The target is a STAS/SEC14 domain-containing protein from Anaerolineae.

Target sequence: MDYQVGISSGCTYEMRDDGIAHFVFLNLKRDAVDVFVDTLKVIVQERVAAQQHSRTLVDASLLTMPTPYAVKRFQELVIDKPDKLRSSVAIITPSKMINTFTRTIFTRMPPDKKSHILLFNTEEEALLWLDARLEEVGP

Starting nanobody, numbered sequentially along the chain: EVQLQASGGGLVQAGGSLRLSCAASRSLDDDDLLGWYRQAPGKQRELVASILGGTITFYPDSVKGRFAISRDNAENTVYLQMNSLKPEDTAVYYCNTWNLGDEEFWGQGTQVTVSS

Backbone model:
């Protein structure tokens, strides 16, 4: 099933064969942000309905600056997180500025062993952590 | 469209302080990303401070602890307080805004010169 909502040159989406939803950001303009947020919302709804673990890889390695729209939509996404969601989100970002804004956004989440967001410098580290999360949380 | 006017630059001795002001022609939204940048001759323009939502700030290591960005919504003004100035802070300083509609606006620059 293709979960993608919208199309933007600023954000690409694929569902990996291992079940990880993979997003790559080239920019944080409104249409790129909307592809990510709206597509992830559909995936999360389906995973909650199926009682499945949602694993997401977000490649933000090309981003240097947040945008107001991105911060607003990402905050809404965190606030509206379903209570029953089991989620693991790995974000690849070497940028200190993106790191600062991303950490500020997800400090609003209550502690939850079943739902975690972590930041990584490399894709390899991010994928290793997502594998470990599959063992910890289950499918 | 937003017009931005930066002011407050000047000549100051090393170790001194300056406060830059950036007046906006319209009210700035709380969600806007506001920033101060600088450009020294022969160098690329670089960010020195940004603020989002009146509380979320970012500073590169070169100015962290010495520079502070703030905003005054009643005056539609963004400030940059620069303390412990060094000769390497000599540059033209610019303010900018980025709104929810992906529109970016730049002010004219103000020269800051720090003598040794």
């Amino acid at each position: 099933m293709d979960y993608q909502v919208g199309i933007s040159s600023g954000c690409t989406y694929e569902m990996r064969d291992d079940g990880i939803a993979h997003f790559v950001f080239l920019n944080l303009k409104r249409d790129a942000v909307d592809v990510f947020v709206d597509t992830l919302k559909v995936i999360v709804q389906e995973r909650v309905a199926a009682q499945q673990h949602s694993r997401t890889l977000v490649d933000a390695s090309l981003l240097t600056m947040p945008t107001p729209y991105a911060v607003k939509r990402f905050q809404e996404l965190v606030i509206d997180k379903p209570d029953k969601l089991r989620s693991s989100v790995a974000i690849i970002t070497p940028s200190k500025m993106i790191n600062t804004f991303t950490r500020t956004i997800f400090t609003r989440m209550p502690p939850d062993k079943k739902s975690h967001i972590l930041l990584f410098n490399t894709e390899e580290e991010a994928l290793l952590w997502l594998d470990a999360r599959l063992e910890e949380v289950g499918p | 469209e937003v017009q931005l006017q930066a002011s407050g630059g000047g000549l100051v001795q090393a170790g001194g302080s300056l406060r830059l002001s950036c007046a906006a022609s319209r009210s700035l939204d709380d969600d806007d990303l506001l920033g101060w940048y600088r450009q020294a001759p022969g160098k690329q323009r670089e960010l020195v401070a940004s603020i989002l939502g009146g509380t979320i700030t970012f500073y590169p290591d070169s100015v962290k602890g010495r520079f502070a960005i703030s905003r005054d919504n009643a005056e539609n003004t963004v400030y940059l307080q620069m303390n412990s100035l060094k000769p390497e802070d000599t540059a033209v300083y610019y303010c900018n805004t980025w709104n929810l509609g992906d529109e970016e606006f730049w002010g004219q620059g103000t020269q800051v010169t720090v003598s040794s």

All structures and binding outcomes here come from computed models of the complex, not from measurements.

The first mutant, Leu33Ile + Ser50Trp + Asp102Met, was a far poorer predicted binder than the starting nanobody. Originally, binder Leu33 in CDR1 rested against target Pro68, and binder Ser50 in CDR2 grazed target Met97. Asp102 in CDR3 lay along target Lys29 and Arg30, hydrogen bonding to the Arg30 backbone. Methionine cannot make that side-chain bond, and tryptophan needs much more room than serine. However, the mutant could not be placed reliably on the target, and no one change can be blamed.

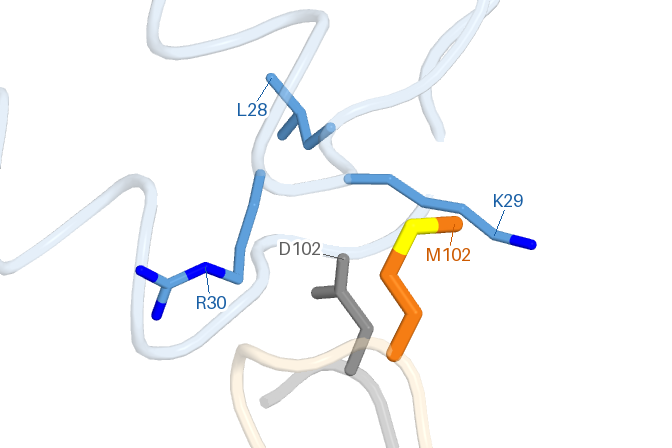
Asp102Met overlaid on the earlier pose beside target Leu28, Lys29 and Arg30, with the old side chain gray, the new one orange and target residues blue. These views use one predicted model apiece and draw its polar contacts as dashes; a bond that most other predictions lack is treated as absent in the text.

Phe58Ser, also made on the starting sequence, gave a much poorer predicted binder. The CDR2 phenylalanine had leaned on target Lys96 and Met97, whereas the serine mutant yielded no trustworthy complex. A ring can cover both a methionine and the hydrocarbon stem of a lysine, so serine probably left an important surface bare.

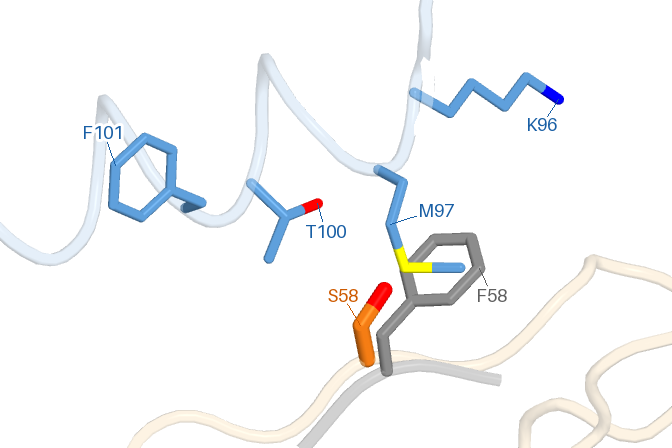
Phe58Ser with target Lys96, Met97, Thr100 and Phe101.

Trp98Tyr made a better predicted binder and became the working design. This CDR3 residue sat against target Thr67 and Pro68 both before and after, so the contacts alone do not explain the gain. Aromatic faces generally stack well on proline, and the smaller ring may have fitted more comfortably.

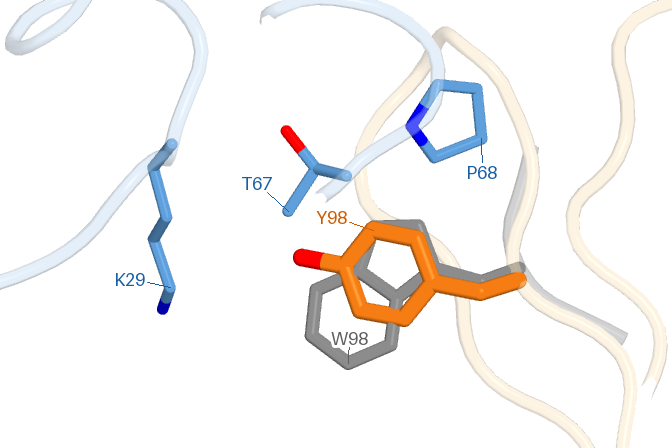
Trp98Tyr with target Lys29, Thr67 and Pro68.

Adding Phe58Asn produced a poorer predicted binder than the new working design. Phenylalanine had reached target Lys96, Met97 and Thr100, while asparagine kept only Met97. As with serine, a smaller polar side chain seemed unable to replace the ring's broad nonpolar face.

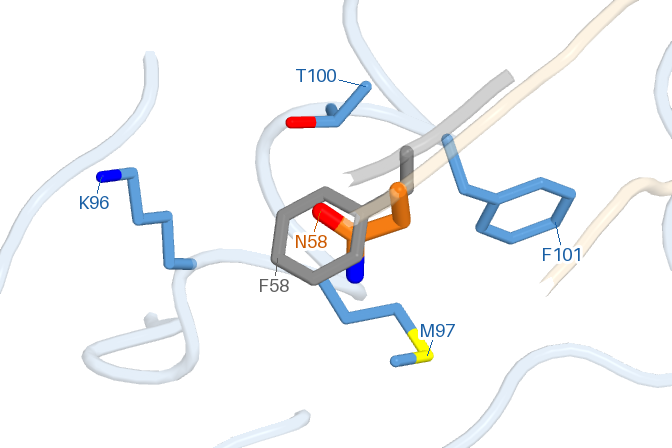
Phe58Asn with target Lys96, Met97, Thr100 and Phe101.

With Gly101Glu, the nanobody was a better predicted binder, and the change joined Tyr98 in the working design. The CDR3 glycine had only brushed target Arg30, but glutamate formed a salt bridge with it. Next door, binder Leu100 regained the contact with target Lys72 seen in the starting complex. The likely benefit was a complementary charge at a position that previously had no side chain to offer.

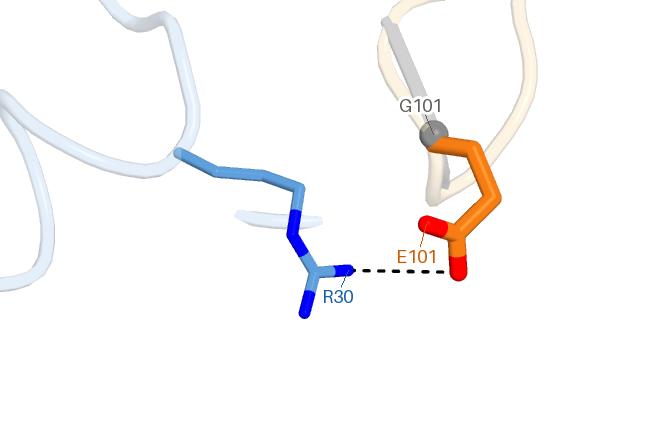
Gly101Glu with target Arg30.

Leu100Glu came out as a far poorer predicted binder. The binder's leucine had nestled against target Pro68, Tyr69 and Lys72. Glutamate kept the backbone hydrogen bond to target Arg30 and the Pro68 contact, and it formed a salt bridge with Lys72, but the packing against Tyr69 and Lys72 disappeared. Drawing a carboxylate out of water is costly, and the new ion pair apparently could not make up for the lost hydrophobic fit.

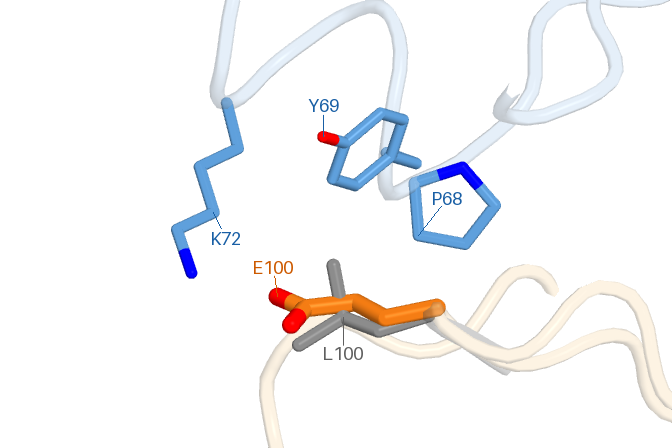
Leu100Glu with target Pro68, Tyr69 and Lys72.

The mutant Leu52Gly + Tyr98His + Leu100Trp was a poorer predicted binder than the working design. Leu52 in CDR2 had touched target Pro68, Val71 and Phe101, where glycine made no lasting contact. Binder His98 retained the tyrosine's partners and added a hydrogen bond to the backbone of target Pro66. Binder Trp100 preserved the leucine's contacts and also lay against target Arg30.

The nanobody shifted as well. Its Asp31 paired with target Lys72 and its Leu33 reached target Thr67 and Val71, while its Ile56 left target Phe101 and Thr104 and its Phe58 left target Lys96. A loosened CDR2 may have outweighed the new contacts, though the effects of the three changes cannot be separated.

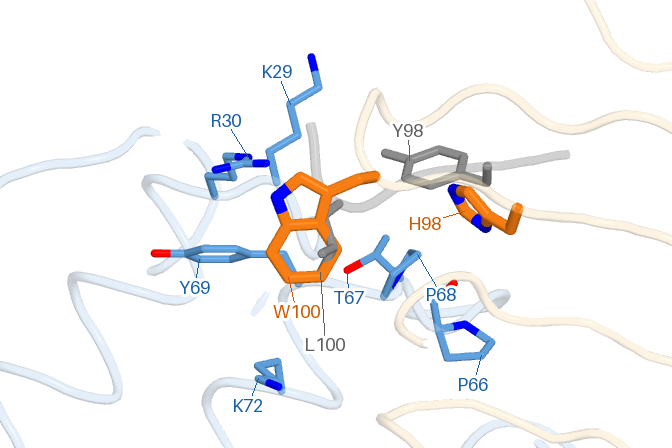
Leu100Trp and Tyr98His with target Lys29, Arg30, Pro66, Thr67, Pro68, Tyr69 and Lys72.

Phe58Tyr left predicted binding about the same and was not kept. Tyrosine covered target Lys96 and Met97 just as phenylalanine had. Set beside the serine and asparagine results, this suggested that the position needed a large ring and could tolerate a hydroxyl on it.

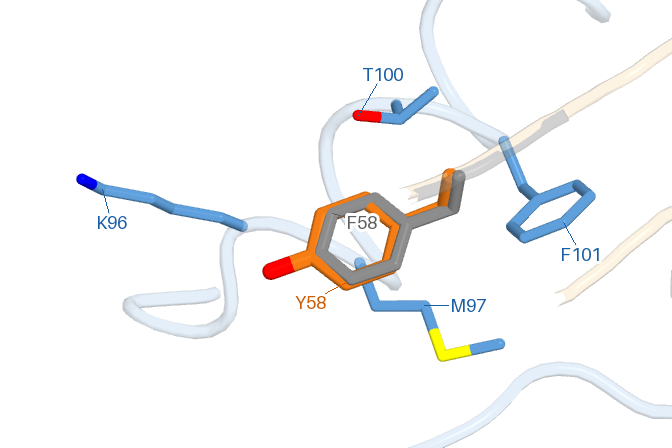
Phe58Tyr with target Lys96, Met97, Thr100 and Phe101.

Ser50Asp + Thr57Ser + Phe58Val, all in CDR2, yielded a much poorer predicted binder. Binder Ser50 had skimmed target Met97 and Phe101, whereas aspartate pressed against target Met65. Binder position 57 lost its faint contact with target Thr100, and Val58 touched target Met97 and Phe101 but no longer Lys96. A charge in nonpolar surroundings and the missing ring are both plausible causes, although neither was isolated here.

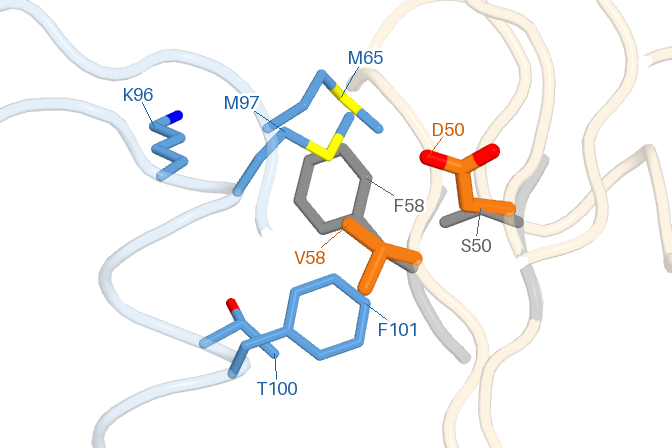
Phe58Val and Ser50Asp with target Met65, Lys96, Met97, Thr100 and Phe101.

The combination Ser50Met + Thr57Ala + Asn99Leu was also a far poorer predicted binder. Unlike the small serine, binder Met50 packed against target Met65, Pro66, Met97 and Phe101. Binder Ala57 had no stable partner, and Leu99 in CDR3, like the asparagine, hardly met target Pro68. Elsewhere, binder Phe58 lost target Lys96, and binder Glu101 lost its salt bridge to target Arg30. Extra hydrophobic contact in one spot thus came with the loss of established interactions in others.

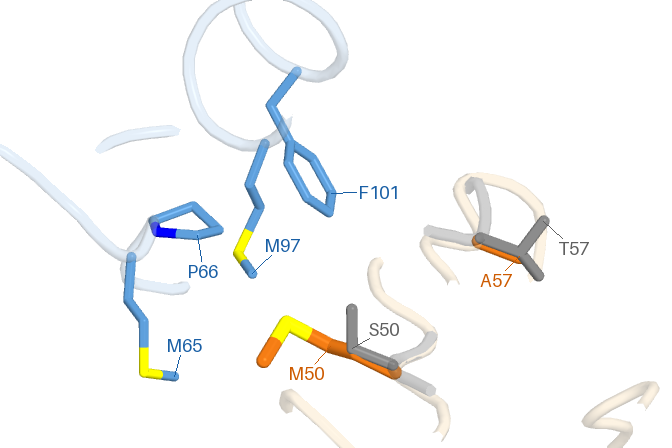
Ser50Met and Thr57Ala with target Met65, Pro66, Met97 and Phe101.

Asp29Ser made neither a better nor a poorer predicted binder, so the working design stood. This CDR1 position had no persistent contact with the target as either residue, which is consistent with its charge mattering little.

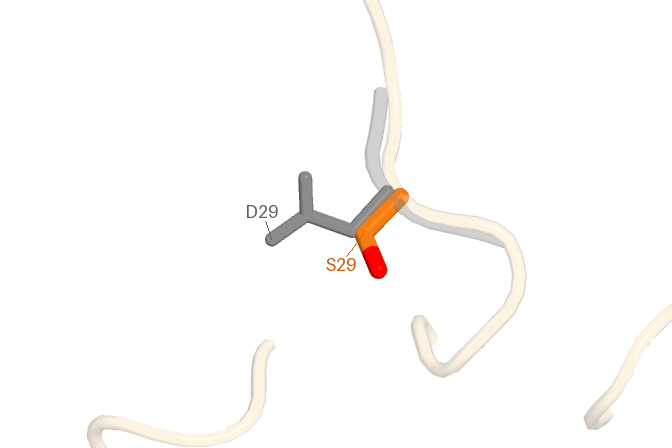
Asp29Ser, with no target residue near enough to draw.

With Thr55Asp, predicted binding again stayed about level, and the change was set aside. The CDR2 threonine had no regular partner, while aspartate formed a salt bridge with target Arg108, and binder Phe58 picked up target Phe101. An ion pair exposed to water often yields little net gain, which may have been the case here.

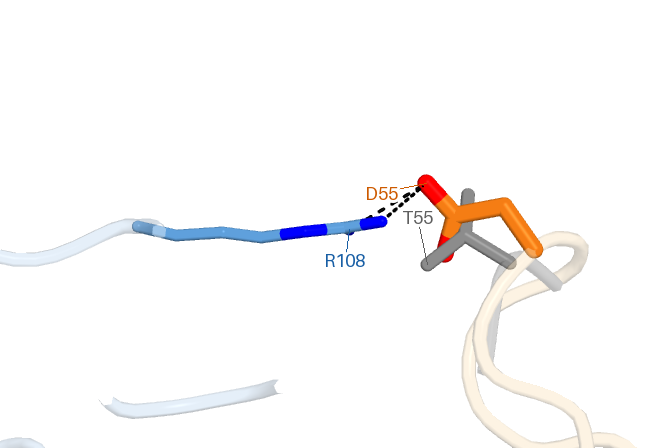
Thr55Asp with target Arg108.

Asp31His turned the working design into a far poorer predicted binder. The CDR1 aspartate had made only glancing contact with target Pro68, yet with histidine no dependable binding arrangement emerged. So slight a contact does not explain the drop. The aspartate may have supported the loop's shape or complemented the positive charge on this part of the target.

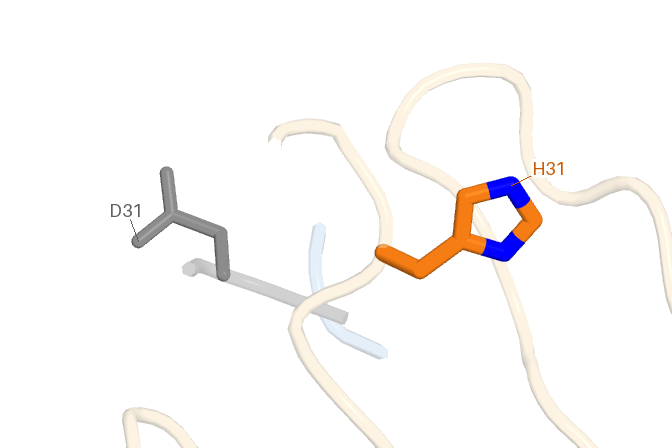
Asp31His overlaid on the earlier pose, with no target residue near enough to draw.

Leu33Phe gave a comparable predicted binder and was not carried forward. Leucine had touched target Pro68, and phenylalanine extended that to target Met65 and Met97, while binder Leu52 gained target Thr67. There seemed to be room for a larger hydrophobic residue, but no clear reward for filling it.

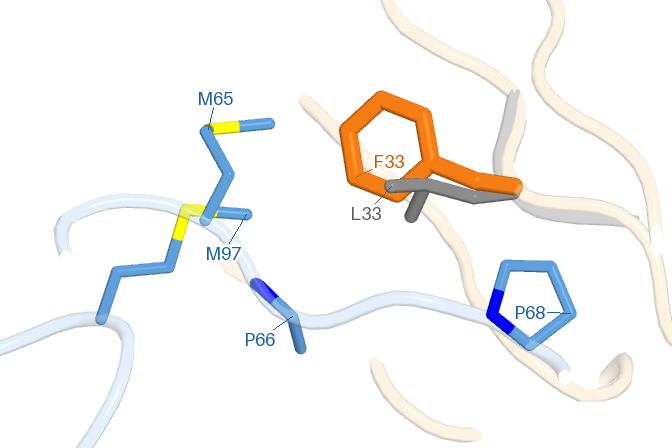
Leu33Phe with target Met65, Pro66, Pro68 and Met97.

Tested alone, Asn99Leu was a much poorer predicted binder. Both side chains merely grazed target Pro68, but the neighbors suffered: binder Leu100 lost target Lys72, and the salt bridge from binder Glu101 to target Arg30 broke again. Asn99 probably helped hold CDR3 in a shape that presented those residues. This change could therefore account for much of the earlier triple mutant's drop, leaving the effect of Ser50Met unresolved.

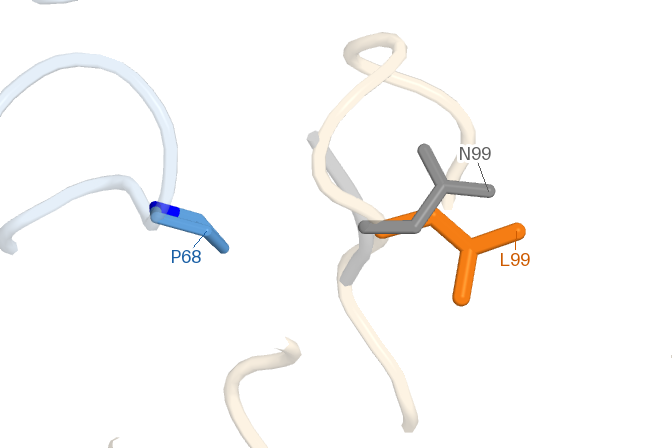
Asn99Leu with target Pro68.

Leu52Met + Thr55Asp + Phe58Tyr produced a better predicted binder, and all three changes entered the working design. Binder Met52 kept the leucine's contacts with target Pro68, Val71 and Phe101, and binder Asp55 again paired with target Arg108. Binder Tyr58 now spread beyond target Lys96 and Met97 to Thr100 and Phe101. The unchanged binder Leu33 also gained target Met65, Met97 and Phe101.

Thr55Asp and Phe58Tyr had each been neutral alone, and Leu52Met was never tested separately. The flexible methionine may have let the surfaces settle closer, or several small benefits may have added up, so the credit belongs to the combination.

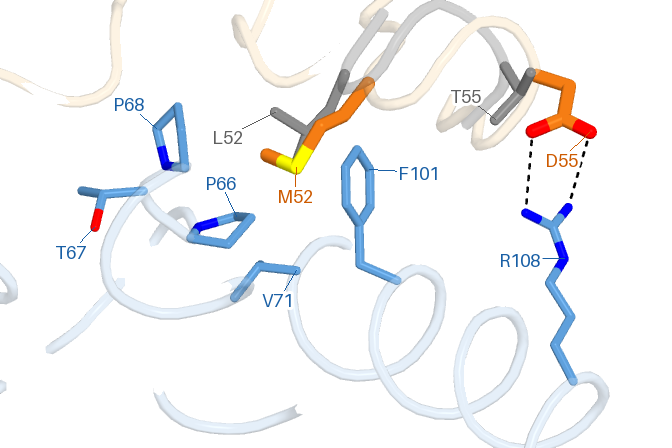
Leu52Met and Thr55Asp with target Pro66, Thr67, Pro68, Val71, Phe101 and Arg108.

On that background, Asp31Asn was a poorer predicted binder and was dropped. Either residue only brushed target Pro68, but binder Leu33 lost target Met65, binder Ile56 lost target Ile105, and binder Tyr58 lost target Phe101. Asparagine is close to aspartate in size but lacks its charge. Together with the histidine result, this pointed to an indirect role for the carboxylate in seating the nanobody.

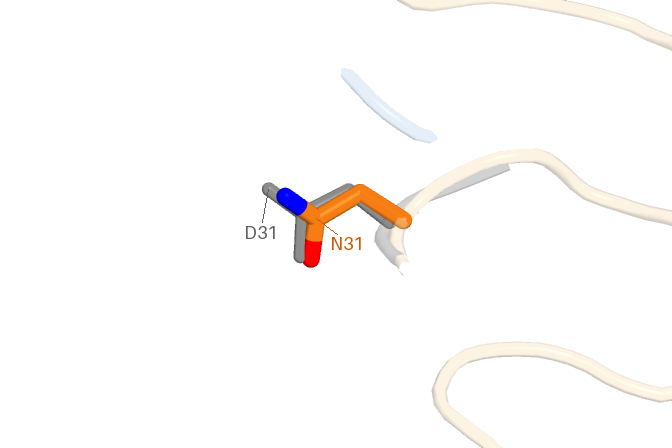
Asp31Asn, with no target residue near enough to draw.

The best design overall carried Leu52Met + Thr55Asp + Phe58Tyr + Trp98Tyr + Gly101Glu and was a far better predicted binder than the start, with a confidently modelled interface.

Final sequence: EVQLQASGGGLVQAGGSLRLSCAASRSLDDDDLLGWYRQAPGKQRELVASIMGGDITYYPDSVKGRFAISRDNAENTVYLQMNSLKPEDTAVYYCNTYNLEDEEFWGQGTQVTVSS

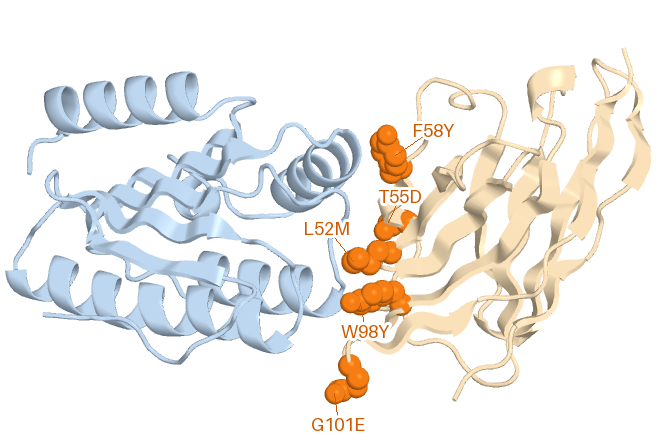
The whole final complex, with the target pale blue, the binder pale orange and the side chains that differ from the start as orange spheres.

Against this target, the predictions favor hydrophobic cover over the region around its Pro68 and the helix bearing its Met97 and Phe101. On the binder, that means an aromatic ring at 58, tyrosine in preference to tryptophan at 98, and leucine at 100, supported by nonpolar side chains at 33, 52, 56 and framework position 47. Around that core, they favor acidic binder residues facing the target's basic ones, most clearly Glu101 against target Arg30. Binder Asp102 also holds the backbone of that arginine, binder Asp61 pairs with target Lys96, and binder Asp55 pairs with target Arg108, although that bridge brought no gain alone.

The predictions also favor keeping binder Asp31 and Asn99, despite how little they touch the target. They argue against small polar residues at 58 and against trading the packing of Leu100 for a salt bridge. Replacing Ser50 or cutting position 52 back to glycine looks risky too, though those changes were only seen in combinations. An added contact is most promising when the existing packing and salt bridges survive alongside it.